# A minibinder against a DUF1735 domain-containing protein

The starting design was a 74-residue minibinder that rested its first two helices against the target, a DUF1735 domain-containing protein. All structures and binding outcomes described here were computed, not measured.

Target sequence: MKQIHFLSGLVLLISITLSCSKDNDSSQACSNFPVLSQSITLNGTSTKLSIAQLILTSEAGEDEYNMSISTVSSDCNKQTTFSLNINLPSGTKLNGTYPITDFFLADFQEFSGNYLTQVISPTSQNIVELDSGTIKVVDKGSKLYNFDLSAVLAGTGERVTLKGDVQF

Starting design: RKKFPFGLQLVSTYVELGLVDKLVDFLIRFAKFVDAEESIELAQAAVEQYRDNGEDDYQDEFEEKFEKEFDKLQ

The predicted pose of the binder on its target:
Amino acid sequence: MKQIHFLSGLVLLISITLSCSKDNDSSQACSNFPVLSQSITLNGTSTKLSIAQLILTSEAGEDEYNMSISTVSSDCNKQTTFSLNINLPSGTKLNGTYPITDFFLADFQEFSGNYLTQVISPTSQNIVELDSGTIKVVDKGSKLYNFDLSAVLAGTGERVTLKGDVQF
Amino acid sequence: RKKFPFGLQLVSTYVELGLVDKLVDFLIRFAKFVDAEESIELAQAAVEQYRDNGEDDYQDEFEEKFEKEFDKLQ
Repeated sequence: MKQIHFLSGLVLLISITLSCSKDNDSSQACSNFPVLSQSITLNGTSTKLSIAQLILTSEAGEDEYNMSISTVSSDCNKQTTFSLNINLPSGTKLNGTYPITDFFLADFQEFSGNYLTQVISPTSQNIVELDSGTIKVVDKGSKLYNFDLSAVLAGTGERVTLKGDVQF
Repeated sequence: RKKFPFGLQLVSTYVELGLVDKLVDFLIRFAKFVDAEESIELAQAAVEQYRDNGEDDYQDEFEEKFEKEFDKLQ
């Protein structure tokens, strides 16, 4: 049963309750969201990673990559999360340029996913599907990946981008 | 099968955000384009999560709406 993997992924997607509960004076601390030392470019703006999780499930000749990549704004008020899924034939590295496809249409070697925003003040949350676009992935080894993501959000048609290294 | 694990993640997110209508629409699309039995399993997972969260009003709204829309597929 795969429920355990998905509960862990969901907790990372809805991570307000995982905020640092103590003040960290060493810099880059946010009280409501985790802050990692790595930076990434979100929508053209350099920002800090908040969460980077990869759950790899291998069954029956298939490898499923389920990734959560979150950033936190410099004022600690907003967390933005890309939840990404791709299935590859077993033994195939996640490395290349892949289309983003609607969840119900996505097949092998096609990404699907969601764009979640959580704002503390004023409190708001929103999640939309990634409608189209591409993700270029370079496997740099040891669970380090470079992403070059450009996606169109369902509904609004807004374009979003994420570029940089993510250590899982 | 392939879509069930990520489907569970989406269901859980919709439940946590209180997005009952989006959850129902997602599950009806799942039943149509992926698998009706797996969609029922996802719906049961949603009900369990509502119950565990104490969201009785959302649970009732979801069950009523999902059953109505799912019955139209049969």

Binder helix 1 lay across the target's strands, with Pro5 against target Glu64, Phe6 against target Ser83, Asn85 and Phe103, and Leu17 against target Gln125 and Ile127. Binder helix 2 gathered Phe26, Phe30, Phe33 and Val34 around the target's Phe103–Phe104 pair.

## 1. Glu16Gln

Glu16Gln was predicted to strengthen binding and was carried forward. The glutamate in helix 1 had no stable partner, and the glutamine only grazed target Ile14. A negative charge was removed, but the contacts did not explain the gain.

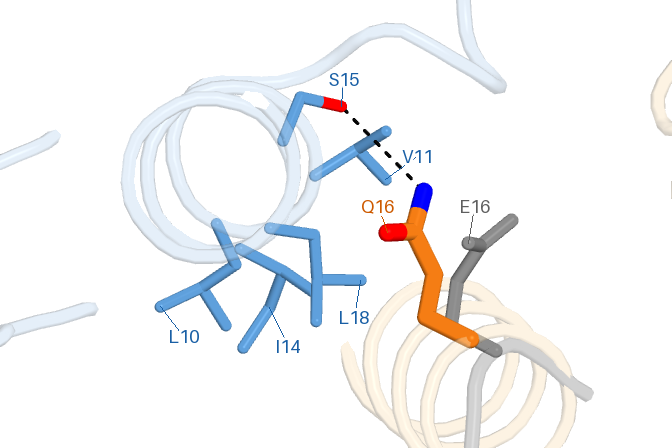
Glu16Gln (old side chain gray, new orange) with target Val11, Ile14 and Ser15 (blue). These views use one predicted model apiece and draw its polar contacts as dashes; the discussion ignores those that don't recur across predictions.

## 2. Phe6Tyr, Leu8Ile and Gln9Ile

In predicted binding, Phe6Tyr, Leu8Ile and Gln9Ile improved on the running best, and all were kept. Tyr6 preserved the ring's packing against target Asn85 and Phe103 and added hydrogen bonds to target Ser83. Further along helix 1, position 8 shifted from target Phe6 to target Leu7, while Ile9 packed against target Leu10 and Asn66, where glutamine had made little contact. Either the hydroxyl or the added nonpolar packing may have helped.

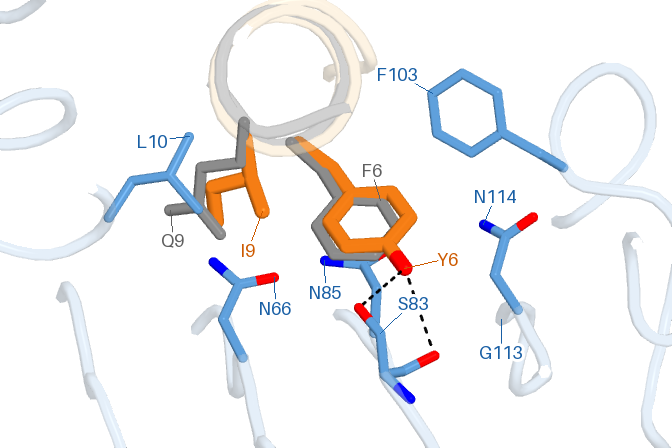
Phe6Tyr and Gln9Ile with target Leu10, Asn66, Ser83, Asn85 and Phe103.

## 3. Phe4Tyr, Ile8Leu and Leu17His

The variant carrying Phe4Tyr, Ile8Leu and Leu17His was modelled as strongly destabilizing for binding. It could not be placed reliably on the target. Binder Phe4 had been peripheral, and leucine had been accommodated at position 8 before. Suspicion therefore fell on polar histidine replacing Leu17, which had nestled among target Leu116, Gln125 and Ile127, although this substitution was not tested alone.

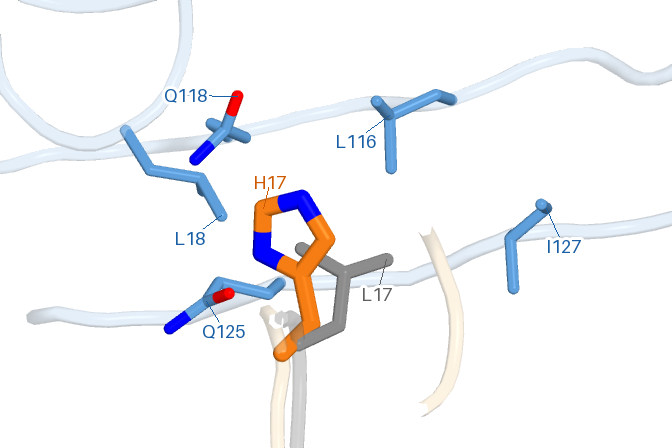
Leu17His, superposed on the earlier design's pose, with target Leu116, Gln125 and Ile127.

## 4. Lys3Phe, Ile8Arg and Arg29Leu

Lys3Phe, Ile8Arg and Arg29Leu greatly weakened predicted binding. No dependable arrangement emerged. Lys3 had hydrogen-bonded to the backbone of target Phe103 and Ala106, Ile8 had lain against target Leu7, and Arg29 in helix 2 had formed a salt bridge with target Glu129. Each substitution traded charged for nonpolar character or the reverse, so any could have contributed.

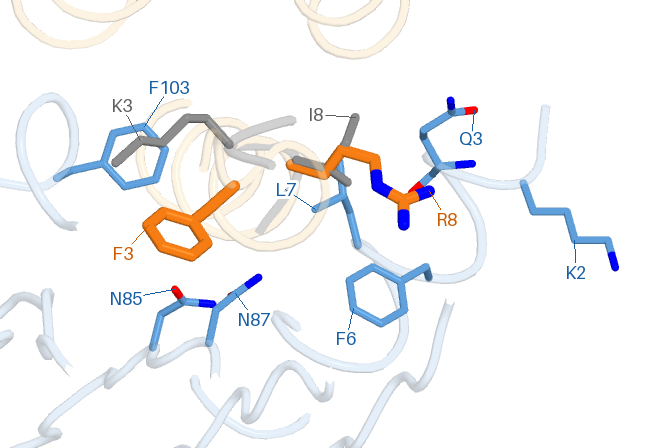
Lys3Phe and Ile8Arg with target Leu7, Asn85 and Phe103.

## 5. Ile9Gln and Phe26Tyr

For computed binding, Ile9Gln with Phe26Tyr was a large step backward from the running best. The binder's placement became uncertain. Ile9 had packed against target Leu10 and Asn66, but glutamine had been tolerated there in the starting design. This suggested, without proving it, that a hydroxyl on binder Phe26 was poorly suited to its contact with target Phe103 and Phe104.

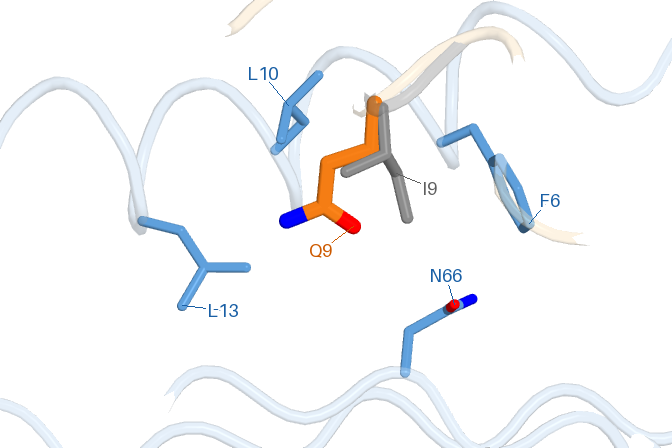
Ile9Gln, superposed on the earlier design's pose, with target Leu10 and Asn66.

## 6. Lys3Asp and Ile8Phe

The pairing of Lys3Asp and Ile8Phe was predicted to be severely destabilizing for binding. The complex was left poorly defined. Aspartate is short and acidic and cannot donate hydrogen bonds as lysine can, which may have cost the link to target Phe103 and Ala106. The larger ring at position 8 might also have crowded target Leu7.

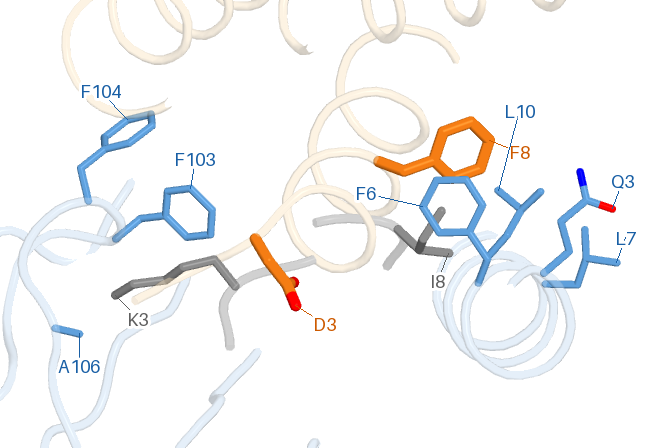
Lys3Asp and Ile8Phe with target Leu7, Phe103 and Ala106.

## 7. Tyr6Trp and Gly7Thr

Tyr6Trp and Gly7Thr sharply weakened modelled binding. No trustworthy binding mode was found. Tyr6 had bonded to target Ser83, and Gly7 had just brushed target Phe103. Enlarging both neighbours may have kept helix 1 from settling against the target.

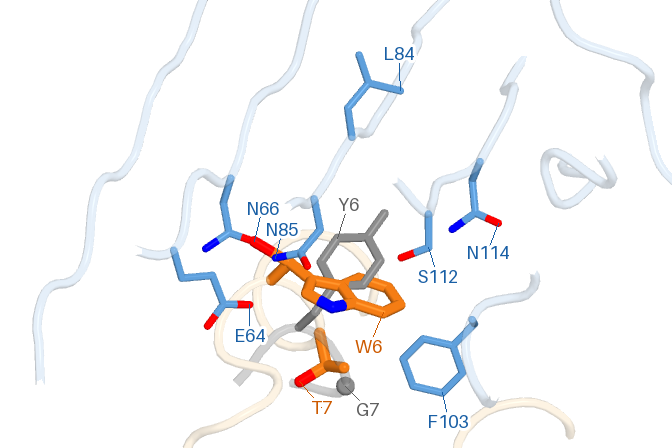
Tyr6Trp and Gly7Thr with target Asn66, Asn85 and Phe103.

## 8. Arg1Gln, Lys3Asn and Phe26Leu

In predicted binding, Arg1Gln, Lys3Asn and Phe26Leu fell far behind the running best. The variant lacked a reliable position on the target. Arg1, in the N-terminal loop, had hydrogen-bonded to target Asn85, Asn87 and Ala106, Lys3 had engaged the target backbone, and Phe26 had met target Phe103 and Phe104. The smaller replacements plausibly fell short of these partners, though their effects could not be separated.

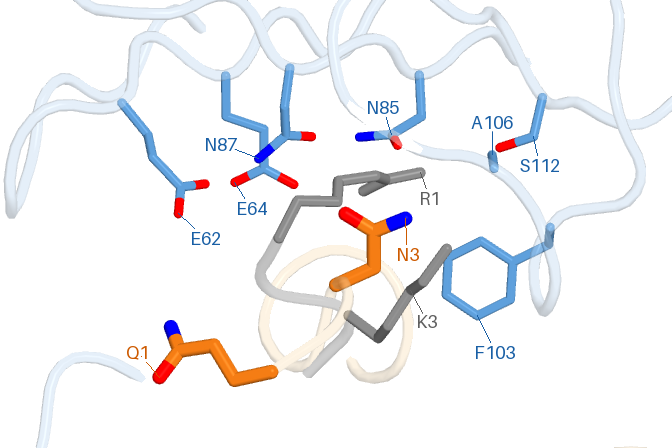
Arg1Gln and Lys3Asn, superposed on the earlier design's pose, with target Asn85, Asn87, Phe103 and Ala106.

## 9. Pro5Gly and Glu41Asp

The variant with Pro5Gly and Glu41Asp was computed to be stabilizing for binding and became the running best. Gly5, like the proline it replaced, only skimmed target Glu64. However, binder Tyr6 gained a backbone hydrogen bond to that glutamate, and binder Lys2 gained packing against target Glu59. Position 41, in helix 3, made no lasting contact in either form, so the likelier cause was that removing the rigid proline let helix 1 adjust.

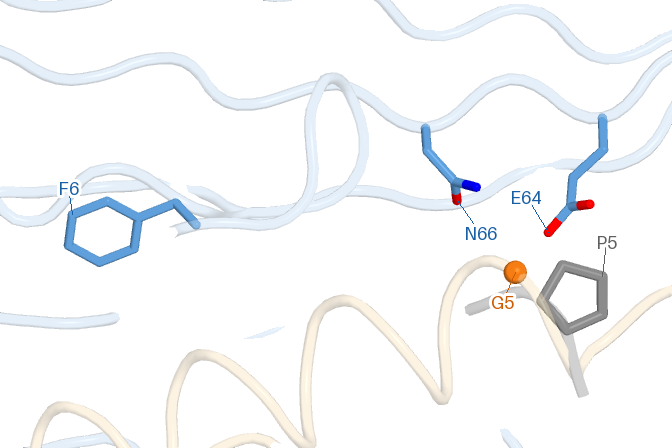
Pro5Gly with target Phe6, Glu64 and Asn66.

## 10. Tyr6Trp

Tyr6Trp alone was predicted to weaken binding greatly. Tryptophan still packed against target Ser83, Asn85 and Phe103, but the hydrogen bonds to target Glu64, Ser83 and Asn114 disappeared, as did binder Leu10's contact with target Asn114. Since phenylalanine had been accommodated without a hydroxyl, the bulk of the indole was probably part of the problem.

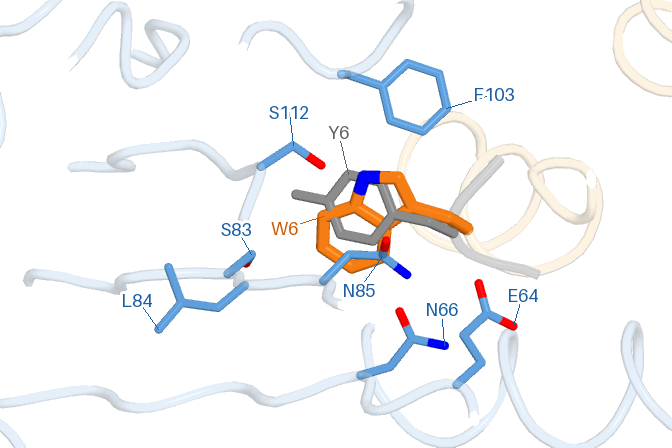
Tyr6Trp with target Glu64, Ser83, Asn85 and Phe103.

## 11. Leu19Trp

For modelled binding, Leu19Trp was a major setback from the running best. The leucine, in the loop after helix 1, had scarcely reached target Ile127, whereas tryptophan covered target Gln125, Asn126 and Ile127. The binder's N-terminal region also gained contacts, but Tyr6, Leu10 and Tyr14 lost interactions with target Ser83, Asn114 and Ile127, respectively. The large ring may have gained its packing by displacing helix 1.

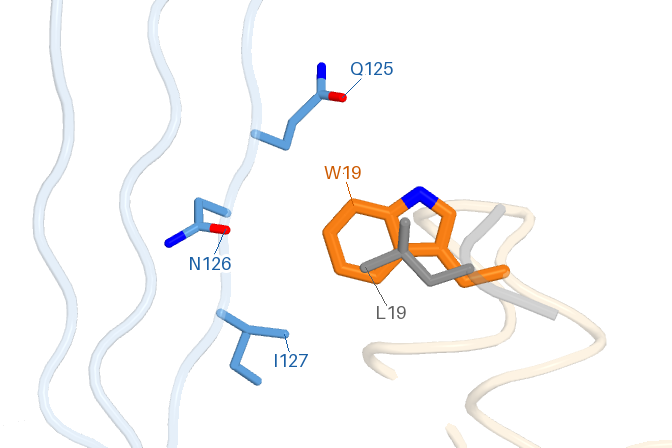
Leu19Trp with target Gln125, Asn126 and Ile127.

## 12. Ser12Ala and Phe30Trp

The combination of Ser12Ala and Phe30Trp was predicted to be destabilizing for binding. Ala12 packed against target Leu13, where serine had only grazed target Leu10, and Trp30 retained target Phe103 and Phe104 as partners. Binder Leu10 lost contact with target Asn114, perhaps through a shift caused by the larger ring, but the contacts gave no clear explanation.

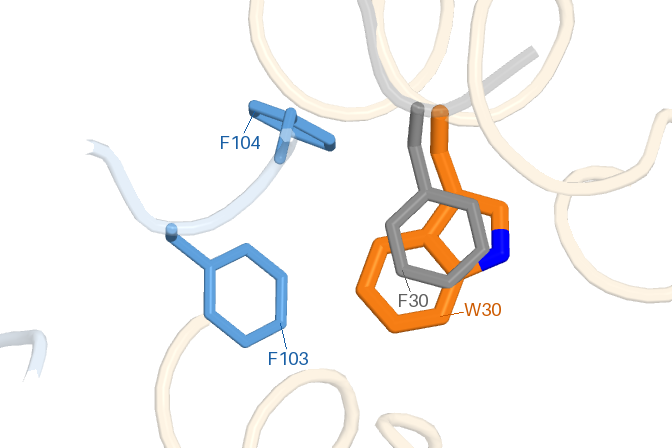
Phe30Trp with target Phe103 and Phe104.

## 13. Lys2Glu, Lys22Ser and Arg29Pro

Lys2Glu, Lys22Ser and Arg29Pro drastically weakened computed binding. At position 2, a salt bridge with target Glu59 gave way to a close approach of like charges, although a new bridge formed with the target's own Lys2. Ser22 lost the hydrogen bond to the backbone of target Ile127, and Pro29 lost the salt bridges with target Asp102 and Glu129. Poorer charge matching probably contributed, and proline may also have strained helix 2.

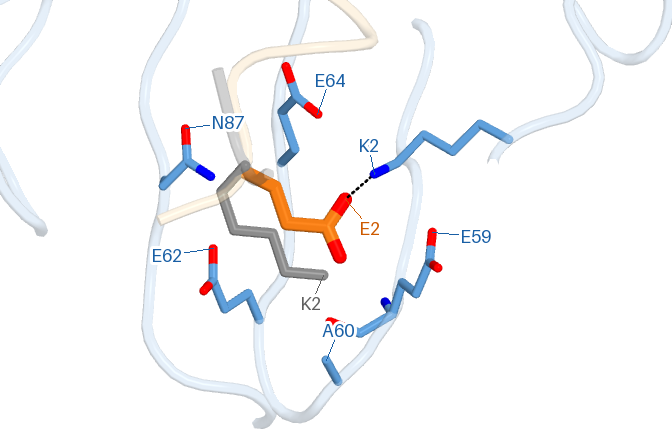
Lys2Glu with target Lys2, Glu59, Glu62 and Asn87.

## 14. Leu10Met and Gln49Ala

In predicted binding, Leu10Met with Gln49Ala was neither a clear gain nor a loss, and the running best was retained. Methionine lay against target Asn114 as leucine had, and position 49 in helix 3 stayed out of the interface. Binder Gly5 gained a backbone hydrogen bond to target Glu64, while Tyr6 and Lys22 lost their bonds to target Ser83 and Ile127, suggesting that these were replaceable.

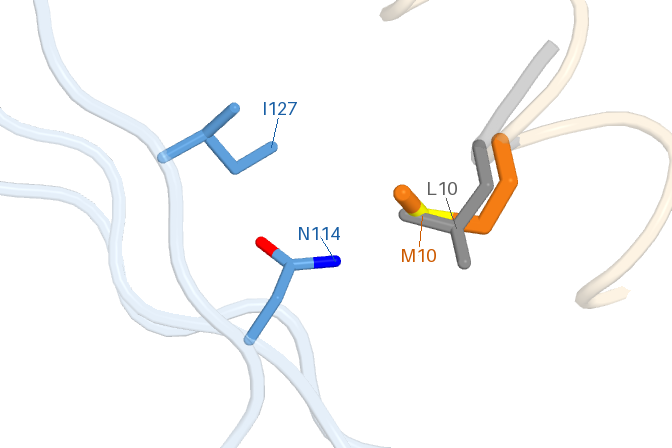
Leu10Met with target Asn114 and Ile127.

## 15. Lys2Arg, Leu10Gln and Phe33Lys

The variant bearing Lys2Arg, Leu10Gln and Phe33Lys was modelled as stabilizing for binding and was adopted. Arg2 formed a salt bridge with target Asp107 instead of Glu59 and packed against target Glu62, Asn87 and Phe108. Gln10 replaced simple packing with hydrogen bonds to target Ser83 and Asn114, as binder Tyr6 released that serine. Lys33 still lay against target Phe104. The amide and guanidinium groups appeared well matched to these polar surfaces, but no substitution could be credited alone.

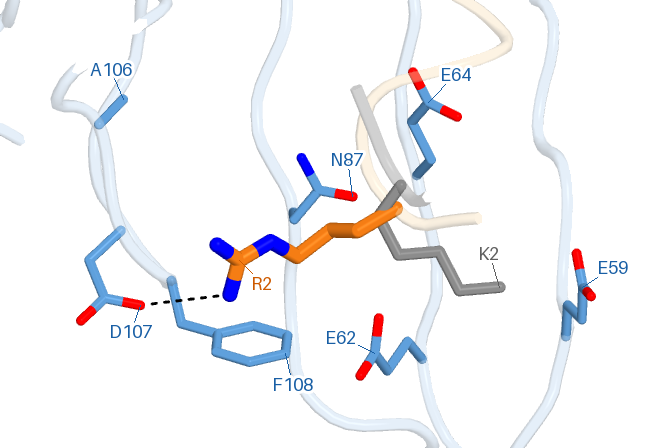
Lys2Arg with target Glu59, Glu62, Asn87, Asp107 and Phe108.

## The final design and the target's preferences

Variant 15 was the best overall, with predicted binding far better than that of the starting design and a confidently modelled interface. It carried Lys2Arg, Pro5Gly, Phe6Tyr, Leu8Ile, Gln9Ile, Leu10Gln, Glu16Gln, Phe33Lys and Glu41Asp.

Final design: RRKFGYGIIQVSTYVQLGLVDKLVDFLIRFAKKVDAEESIDLAQAAVEQYRDNGEDDYQDEFEEKFEKEFDKLQ

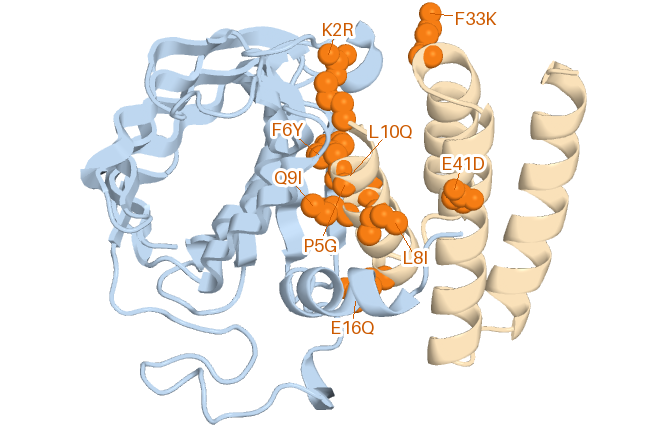
The final complex, with the target pale blue, the binder pale orange and side chains that differ from the start as orange spheres.

The predictions favored nonpolar cover for two patches: binder Phe26, Phe30 and Val34 around target Phe103 and Phe104, and binder Tyr14 and Leu17 against target Ile127. Over the polar strands, they favored glycine at binder position 5, tyrosine at 6, isoleucine at 9 and glutamine at 10. Long basic side chains completed the interface, with Arg2 at target Asp107, Lys3 at the backbone of target Phe103 and Ala106, and Arg29 at target Asp102 and Glu129.

The predictions disfavored tryptophan at binder positions 6 and 19, each tested alone. Less certainly, because the substitutions came in groups, they argued against removing positive charge at 2, 3 or 29, replacing Leu17 or Phe26, and enlarging Phe30.